The starting design is a nanobody that sits against helix, strand and loop residues of an archaeal signal recognition particle 19 kDa protein.

Target: MPDKSKIVIWPIYFDAARSRDEGRMVSREYAINEPNLDMIITASIKSGLKPEIEREKKHPKTWHKPEAAGRILVAKKGSKSATLKKIAGSLKMKYKKQATGKRG

Starting binder: QVQLVESGGGLVQAGGSLRLSCAASGFTVSSYQMHWYRQAPGKEREWVAAIMAGSGSTHYADSVKGRFTISRDNAKNTVYLQMNSLKPEDTAVYYCNVVDYRNRRYYEDYWGQGTQVTVSS

Structure prediction before any mutation:
Amino acid sequence: MPDKSKIVIWPIYFDAARSRDEGRMVSREYAINEPNLDMIITASIKSGLKPEIEREKKHPKTWHKPEAAGRILVAKKGSKSATLKKIAGSLKMKYKKQATGKRG
Amino acid sequence: QVQLVESGGGLVQAGGSLRLSCAASGFTVSSYQMHWYRQAPGKEREWVAAIMAGSGSTHYADSVKGRFTISRDNAKNTVYLQMNSLKPEDTAVYYCNVVDYRNRRYYEDYWGQGTQVTVSS
Repeated sequence: MPDKSKIVIWPIYFDAARSRDEGRMVSREYAINEPNLDMIITASIKSGLKPEIEREKKHPKTWHKPEAAGRILVAKKGSKSATLKKIAGSLKMKYKKQATGKRG
Repeated sequence: QVQLVESGGGLVQAGGSLRLSCAASGFTVSSYQMHWYRQAPGKEREWVAAIMAGSGSTHYADSVKGRFTISRDNAKNTVYLQMNSLKPEDTAVYYCNVVDYRNRRYYEDYWGQGTQVTVSS
């Protein structure tokens, strides 16, 4: 059977500076500062996904911000929300400092 | 028709360097995502590095970042993994992988046979 479960993922989905109306799709706890395409490519690969890259595509809400250009397509791993959380977890681990320090 | 042939593995002392090659046939390396994976005995295959179609942007697992470099030579249709500052934990069979998106409804992976890298302490 054909697989129709590919989803489009934009860097703005993970942007801590945007409201949900402005395109964020994860909670601010999981969002990061200034997400770009290369960040979500790496995070998706580390999450076990195989992203197809579309660098030239522009989101209607970010067409004037070249650093936010581009998107990926991935096969869903469960729901779209679950797939986004996987990617967001990898992004948060790398790009978001925790409020408490690590024990030495 | 797609073939990937890795070479360049061997035995090296810790702190040393190796360059792995992945010679590709049946497709143009610059048109597809190319990856290196590795598998140590008794462990799951682990992603190491990727070079993306077109732009050639590169991405690395945290365990190798700063020590390994993926690159390609389009004229030779070959992808490389330069491995520097090698550690015993880098000991594994290294595999080249290409992701084929030609079928819009699903994709297929192709894998090489692997090349053994052994890093002695």

All structures and outcomes here are computed predictions, untested by experiment. Residues are numbered sequentially along each chain, without an antibody scheme, and every mutation is in the binder.

Binder H35, W47, M52 and H59 cover the target helix bearing I41, T42 and I45. Binder Q33 hydrogen bonds to the backbone of target P51, and binder S57 to target R55. In the binder's CDR3 loop, V99, Y101 and Y107 surround target K50, which forms a salt bridge with binder D109.

## Position 107

Problem: Y107 rests against target K50. Does Y to E at position 107 gain or lose affinity relative to the start?

Solution: Neither; predicted affinity is about the same, and the start remains the working design. E107 only grazes target K50 and A75, so the ring's packing seems dispensable here.

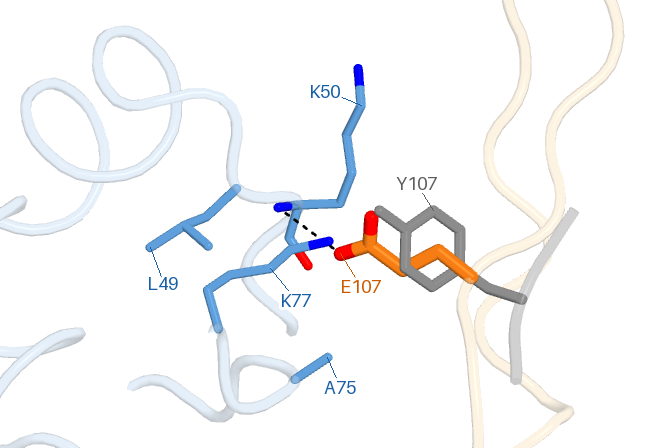
Y to E at position 107 near target K50, A75 and K77, with the old side chain gray, the new one orange and target residues blue. Only one of the repeated predictions is pictured each time, with dashes for its possible hydrogen bonds; the text goes by what most predictions agree on, which may be fewer bonds.

## Position 101

Problem: Y101 hydrogen bonds to the backbone of target K50 and lies against target E52. Is Y to I at position 101 likely to hurt the interaction?

Solution: Yes, it is predicted to hurt, so Y101 stays. The candidate has no reliable placement on the target. A branched side chain may fit this surface less well than a flat ring.

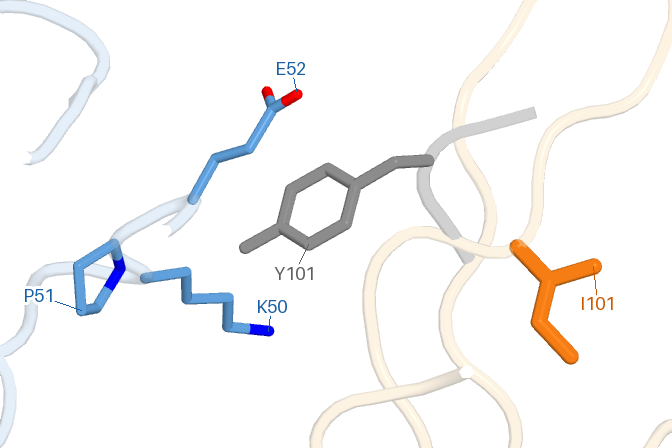
Y to I at position 101, overlaid on the earlier pose beside target K50, P51 and E52.

## Positions 99, 104, 105 and 107

Problem: This candidate combines V to L at position 99, R to S at 104, R to G at 105 and Y to K at 107. V99 and Y107 press on target K50, while R104 brushes target K6 and R105 target P2 and K4. Should it bind worse than the working design?

Solution: Yes, it is expected to bind worse and is dropped. Its pose is uncertain, and no single mutation can be blamed.

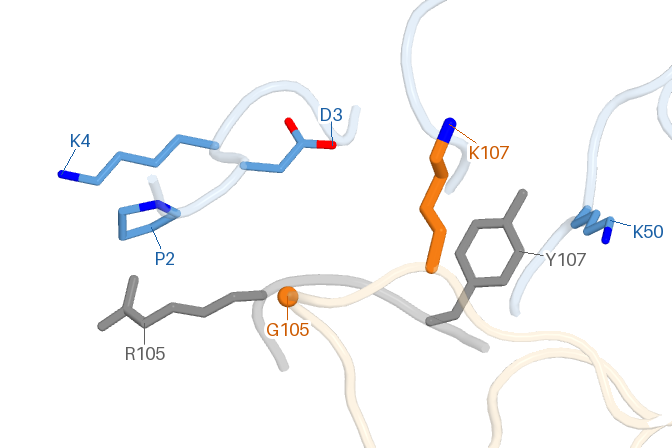
R to G at position 105 and Y to K at 107, overlaid on the earlier pose near target P2, K4 and K50.

## Position 102

Problem: R102 makes no lasting target contact. Could R to G at position 102 cost the binder some grip?

Solution: No, the predicted grip tightens, and this becomes the working design. G102 has no lasting contact either. Glycine may let CDR3 bend more favorably, or losing a positive charge may help near this lysine-rich surface.

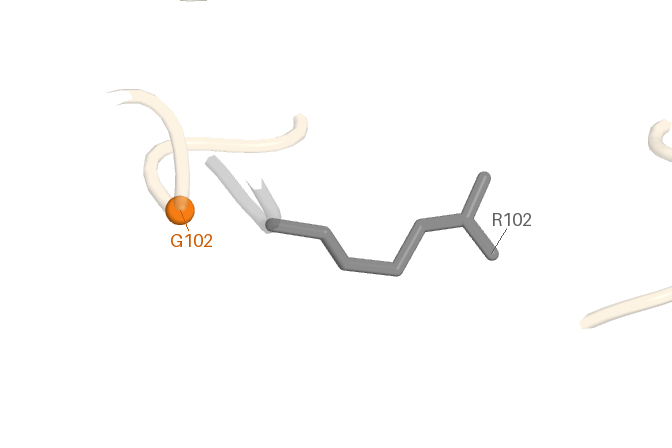
R to G at position 102, with no target residue close enough to draw.

## Positions 50, 97, 101 and 106

Problem: The mutations are A to L at position 50, N to K at 97, Y to S at 101 and Y to H at 106. Binder A50 grazes target I45, and Y106 target A75. N97 and Y101 hydrogen bond to target K50, and Y101 also lies against target K6, K50, P51 and E52. Is this predicted to be an improvement?

Solution: No, it is a large predicted step backward and is discarded. No dependable pose emerges. Losing the ring at 101 or placing a lysine beside target K50 could contribute, but neither is isolated.

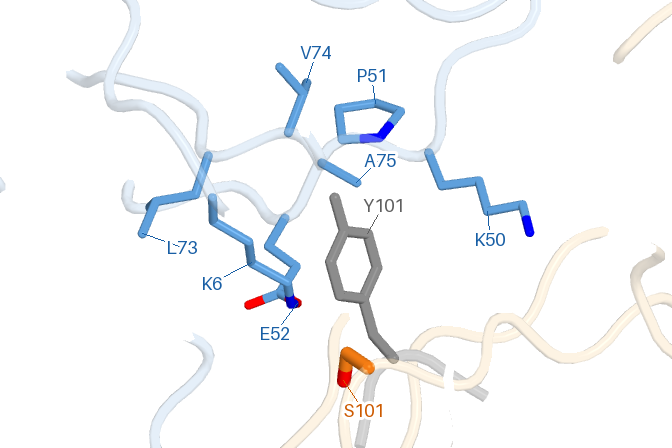
Y to S at position 101, with target residues including K6, K50, P51 and E52.

## Position 106

Problem: Y106 only skims target A75. Does Y to L at position 106 gain or lose affinity?

Solution: It loses a great deal of predicted affinity, so Y106 stays. The candidate cannot be placed with confidence, and the tyrosine's slight contact does not explain so large a loss.

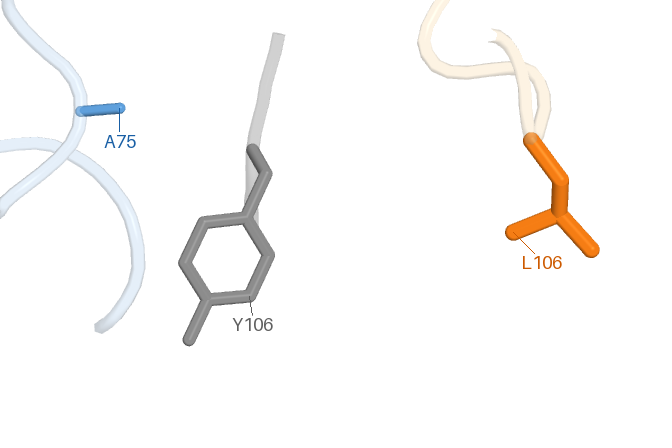
Y to L at position 106, overlaid on the earlier pose beside target A75.

## Positions 50 and 109

Problem: Binder A50 brushes target I45, and D109 pairs with target K50. Are A to D at position 50 and D to M at 109 likely to hurt the interaction?

Solution: Yes, the predicted harm is severe, and neither is kept. The pose is unresolved. Putting a charge beside hydrophobic target I45 and removing the salt bridge are both plausible causes.

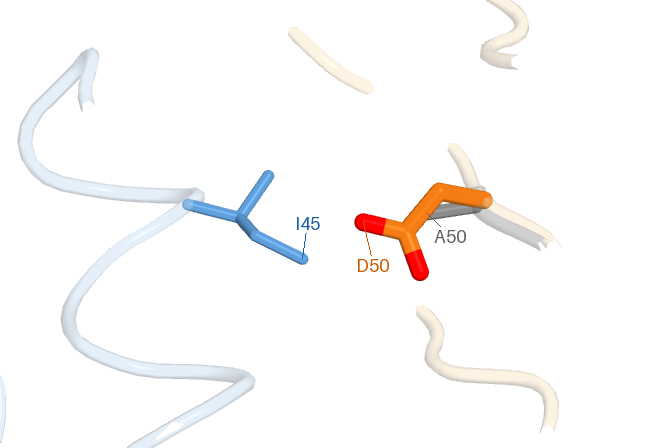
A to D at position 50, overlaid on the earlier pose beside target I45.

## Positions 35 and 105

Problem: H35 sits against target I45, and the backbone of R105 hydrogen bonds to target S5. Should H to K at position 35 with R to L at 105 bind worse?

Solution: Yes, predicted binding is far worse, and the working design stands. No trustworthy pose is found. Lysine may be poorly suited to covering target I45, though the two effects cannot be separated.

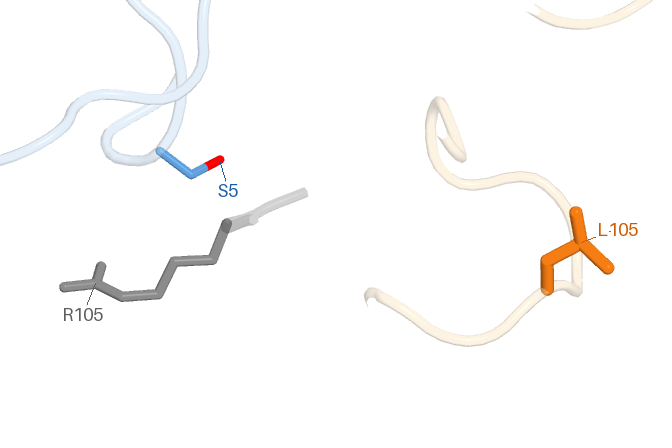
R to L at position 105, overlaid on the earlier pose beside target S5.

## Position 105

Problem: Given that backbone bond from R105 to target S5, could R to Y at position 105 cost some grip?

Solution: No, the modelled grip stays about as before, and R105 is retained. Y105 lightly touches target K4 and S5, suggesting that neither the arginine nor the bond is essential.

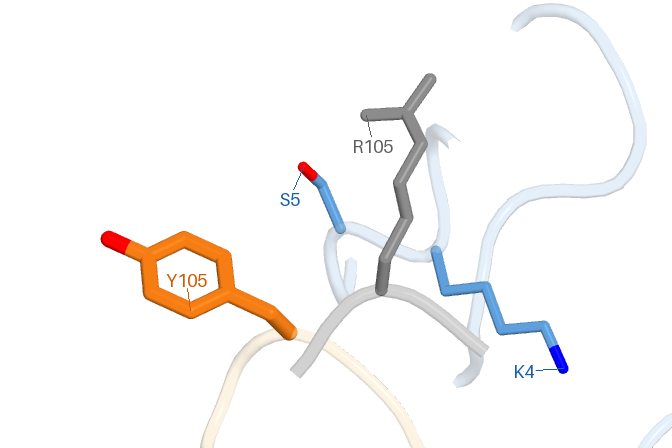
R to Y at position 105, beside target K4 and S5.

## Positions 54, 100, 101 and 106

Problem: This candidate carries G to S at position 54, D to M at 100, Y to F at 101 and Y to L at 106. G54 and D100 lack stable contacts, and Y106 grazes target A75. Y101 lies against target K6, K50, P51 and E52 and bonds to the K50 backbone. Is an improvement predicted?

Solution: Yes, predicted binding improves, and all four enter the working design. F101 covers target K50, P51 and E52 without the hydrogen bond, suggesting that the ring matters more than the hydroxyl. L106 settles against target S5, K6 and A75, while S54 and M100 make no stable contact. Since L106 alone is very damaging, its effect appears to depend on the accompanying mutations.

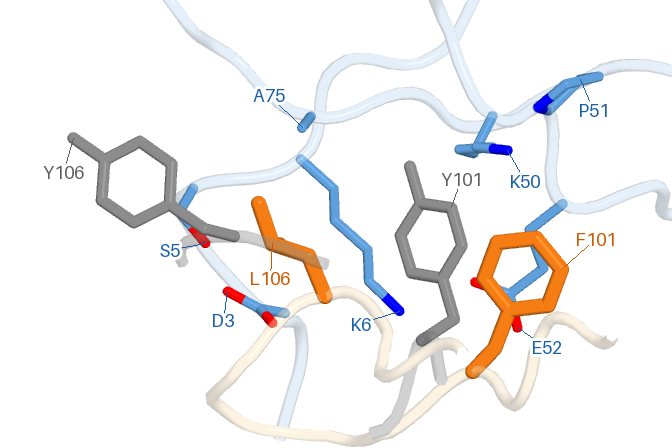
Y to F at position 101 and Y to L at 106, with target S5, K6, K50, P51, E52 and A75.

## Position 32

Problem: Y32, in CDR1, has no persistent target contact. Does Y to N at position 32 gain or lose affinity?

Solution: It gains predicted affinity and is carried forward. N32 has no persistent contact either, so the contacts leave the gain unexplained.

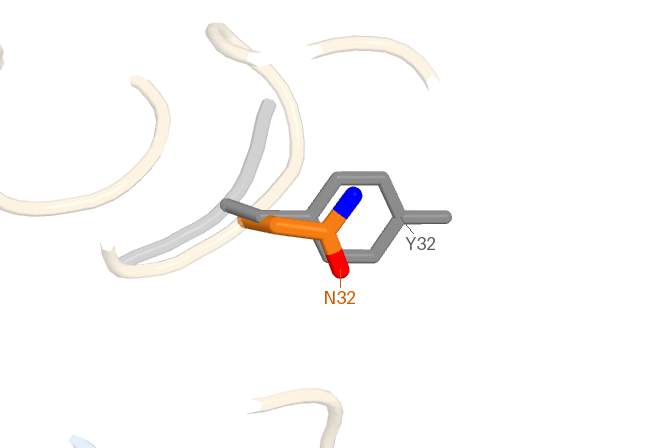
Y to N at position 32, with no target residue near enough to show.

## Positions 55 and 106

Problem: Binder S55, in CDR2, hydrogen bonds to target R55, and L106 rests on target K4, K6 and A75. Are S to Y at position 55 and L to P at 106 likely to hurt?

Solution: No, they are predicted to help, and both join the working design. Y55 lies against target R55, and P106 against target K6 and A75. An aromatic ring suits arginine's flat, charged group, and proline may stiffen CDR3; either could account for the gain.

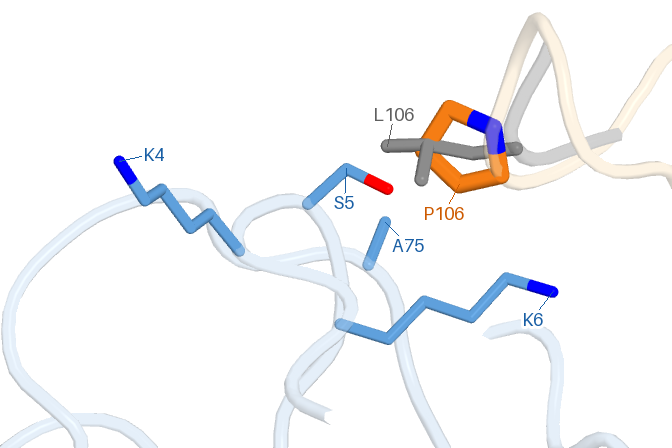
L to P at position 106, near target K4, S5, K6 and A75.

## Position 59

Problem: H59 leans on target D38 and I41 and hydrogen bonds to target T42. Should H to F at position 59 weaken binding?

Solution: No, computed binding is about the same, and H59 stays. F59 keeps the packing without the bond, while binder M52 loses contact with target I41 and binder Y55 with target R55. A ring may be enough here.

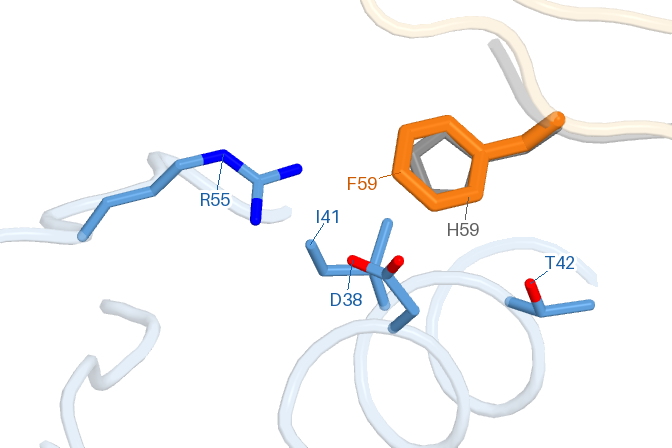
H to F at position 59, with target D38, I41, T42 and R55.

## Position 101 again

Problem: F101 covers target K50, P51 and E52. Could F to R at position 101 cost some grip?

Solution: Yes, the predicted grip loosens sharply, so F101 stays. R101 finds no stable contact, even with target E52. Binder M52 also loses its packing against target I41, and binder P106 against target K6. The ring probably helps seat the wider interface.

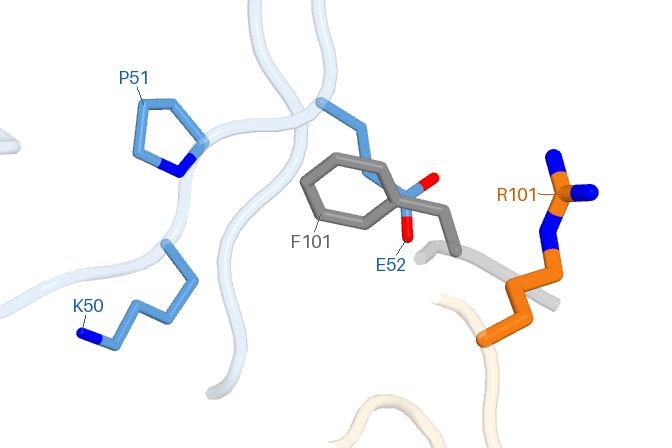
F to R at position 101, beside target K50, P51 and E52.

## Positions 33 and 101

Problem: Q33 bonds to the backbone of target P51, and F101 lies over target K50, P51 and E52. Is Q to V at position 33 with F to Y at 101 predicted to be an improvement?

Solution: No, it is a major predicted setback and is not kept. There is no convincing pose. Tyrosine serves at 101 in earlier designs, so suspicion falls on valine, whose side chain cannot hydrogen bond, though it is not tested alone.

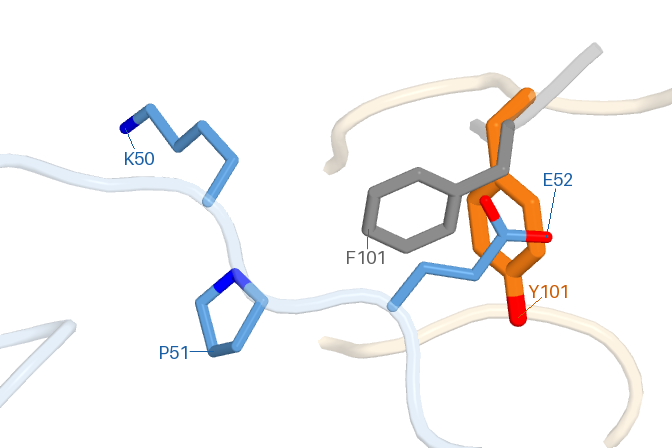
F to Y at position 101, overlaid on the earlier pose beside target K50, P51 and E52.

## Positions 55, 104, 106 and 108

Problem: The mutations are Y to S at position 55, R to E at 104, P to Y at 106 and E to L at 108. Y55 rests on target R55 and P106 on target K6 and A75, while R104 and E108 have no lasting contacts. Is affinity gained or lost?

Solution: Predicted affinity falls, and the working design stands. S55 merely brushes target R55, E104 and Y106 graze target K6, and L108 finds no steady partner. Binder N103 gains a backbone hydrogen bond to target K6, and R105 packing against target K4. These gains may be outweighed as binder D109 loses its salt bridge to target K50 and binder M52 its contact with target I41.

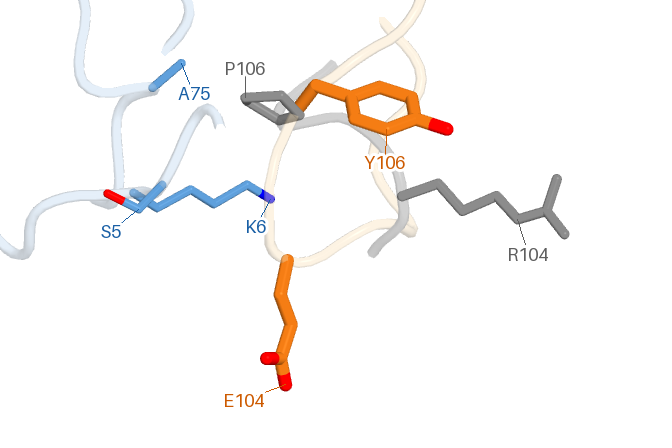
P to Y at position 106 and R to E at 104, near target S5, K6 and A75.

## What the target favors

The best design carries N32, S54, Y55, M100, F101, G102 and P106. It is predicted to bind far better than the start, with a confidently modelled interface.

Final binder: QVQLVESGGGLVQAGGSLRLSCAASGFTVSSNQMHWYRQAPGKEREWVAAIMASYGSTHYADSVKGRFTISRDNAKNTVYLQMNSLKPEDTAVYYCNVVMFGNRRPYEDYWGQGTQVTVSS

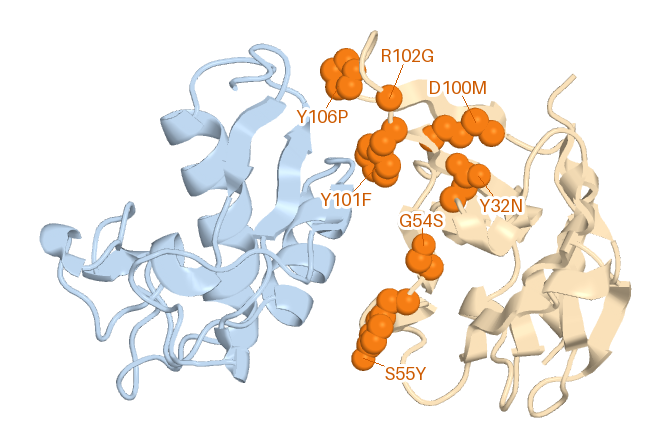
The whole final complex, with the target pale blue, the binder pale orange and side chains that differ from the start as orange spheres.

The predictions favor a binder that encloses target K50, with V99, F101 and Y107 packed around it, a hydrogen bond from Y37 and a salt bridge from acidic D109. An aromatic ring at 101 is the clearest preference, and polar Q33 probably matters for its bond to target P51. Over the target helix, they favor retaining binder H35, W47, M52, a small A50 and a ring at 59, with binder D62 pairing with target K46 and K94.

At the edges, the favored design sets Y55 and S57 against target R55, P106 against target K6 and A75, and the G102 backbone in a hydrogen bond with target K6. Binder N32 helps without steady contact, while positions 105 and 107 tolerate the single mutations tried.

The predictions argue against isoleucine or arginine at 101 and, less certainly because the mutations come in groups, against new charges near target I45 or the loss of binder Q33 or D109. Position 106 needs judging in context, since the same leucine appears in both a large predicted loss and a gain.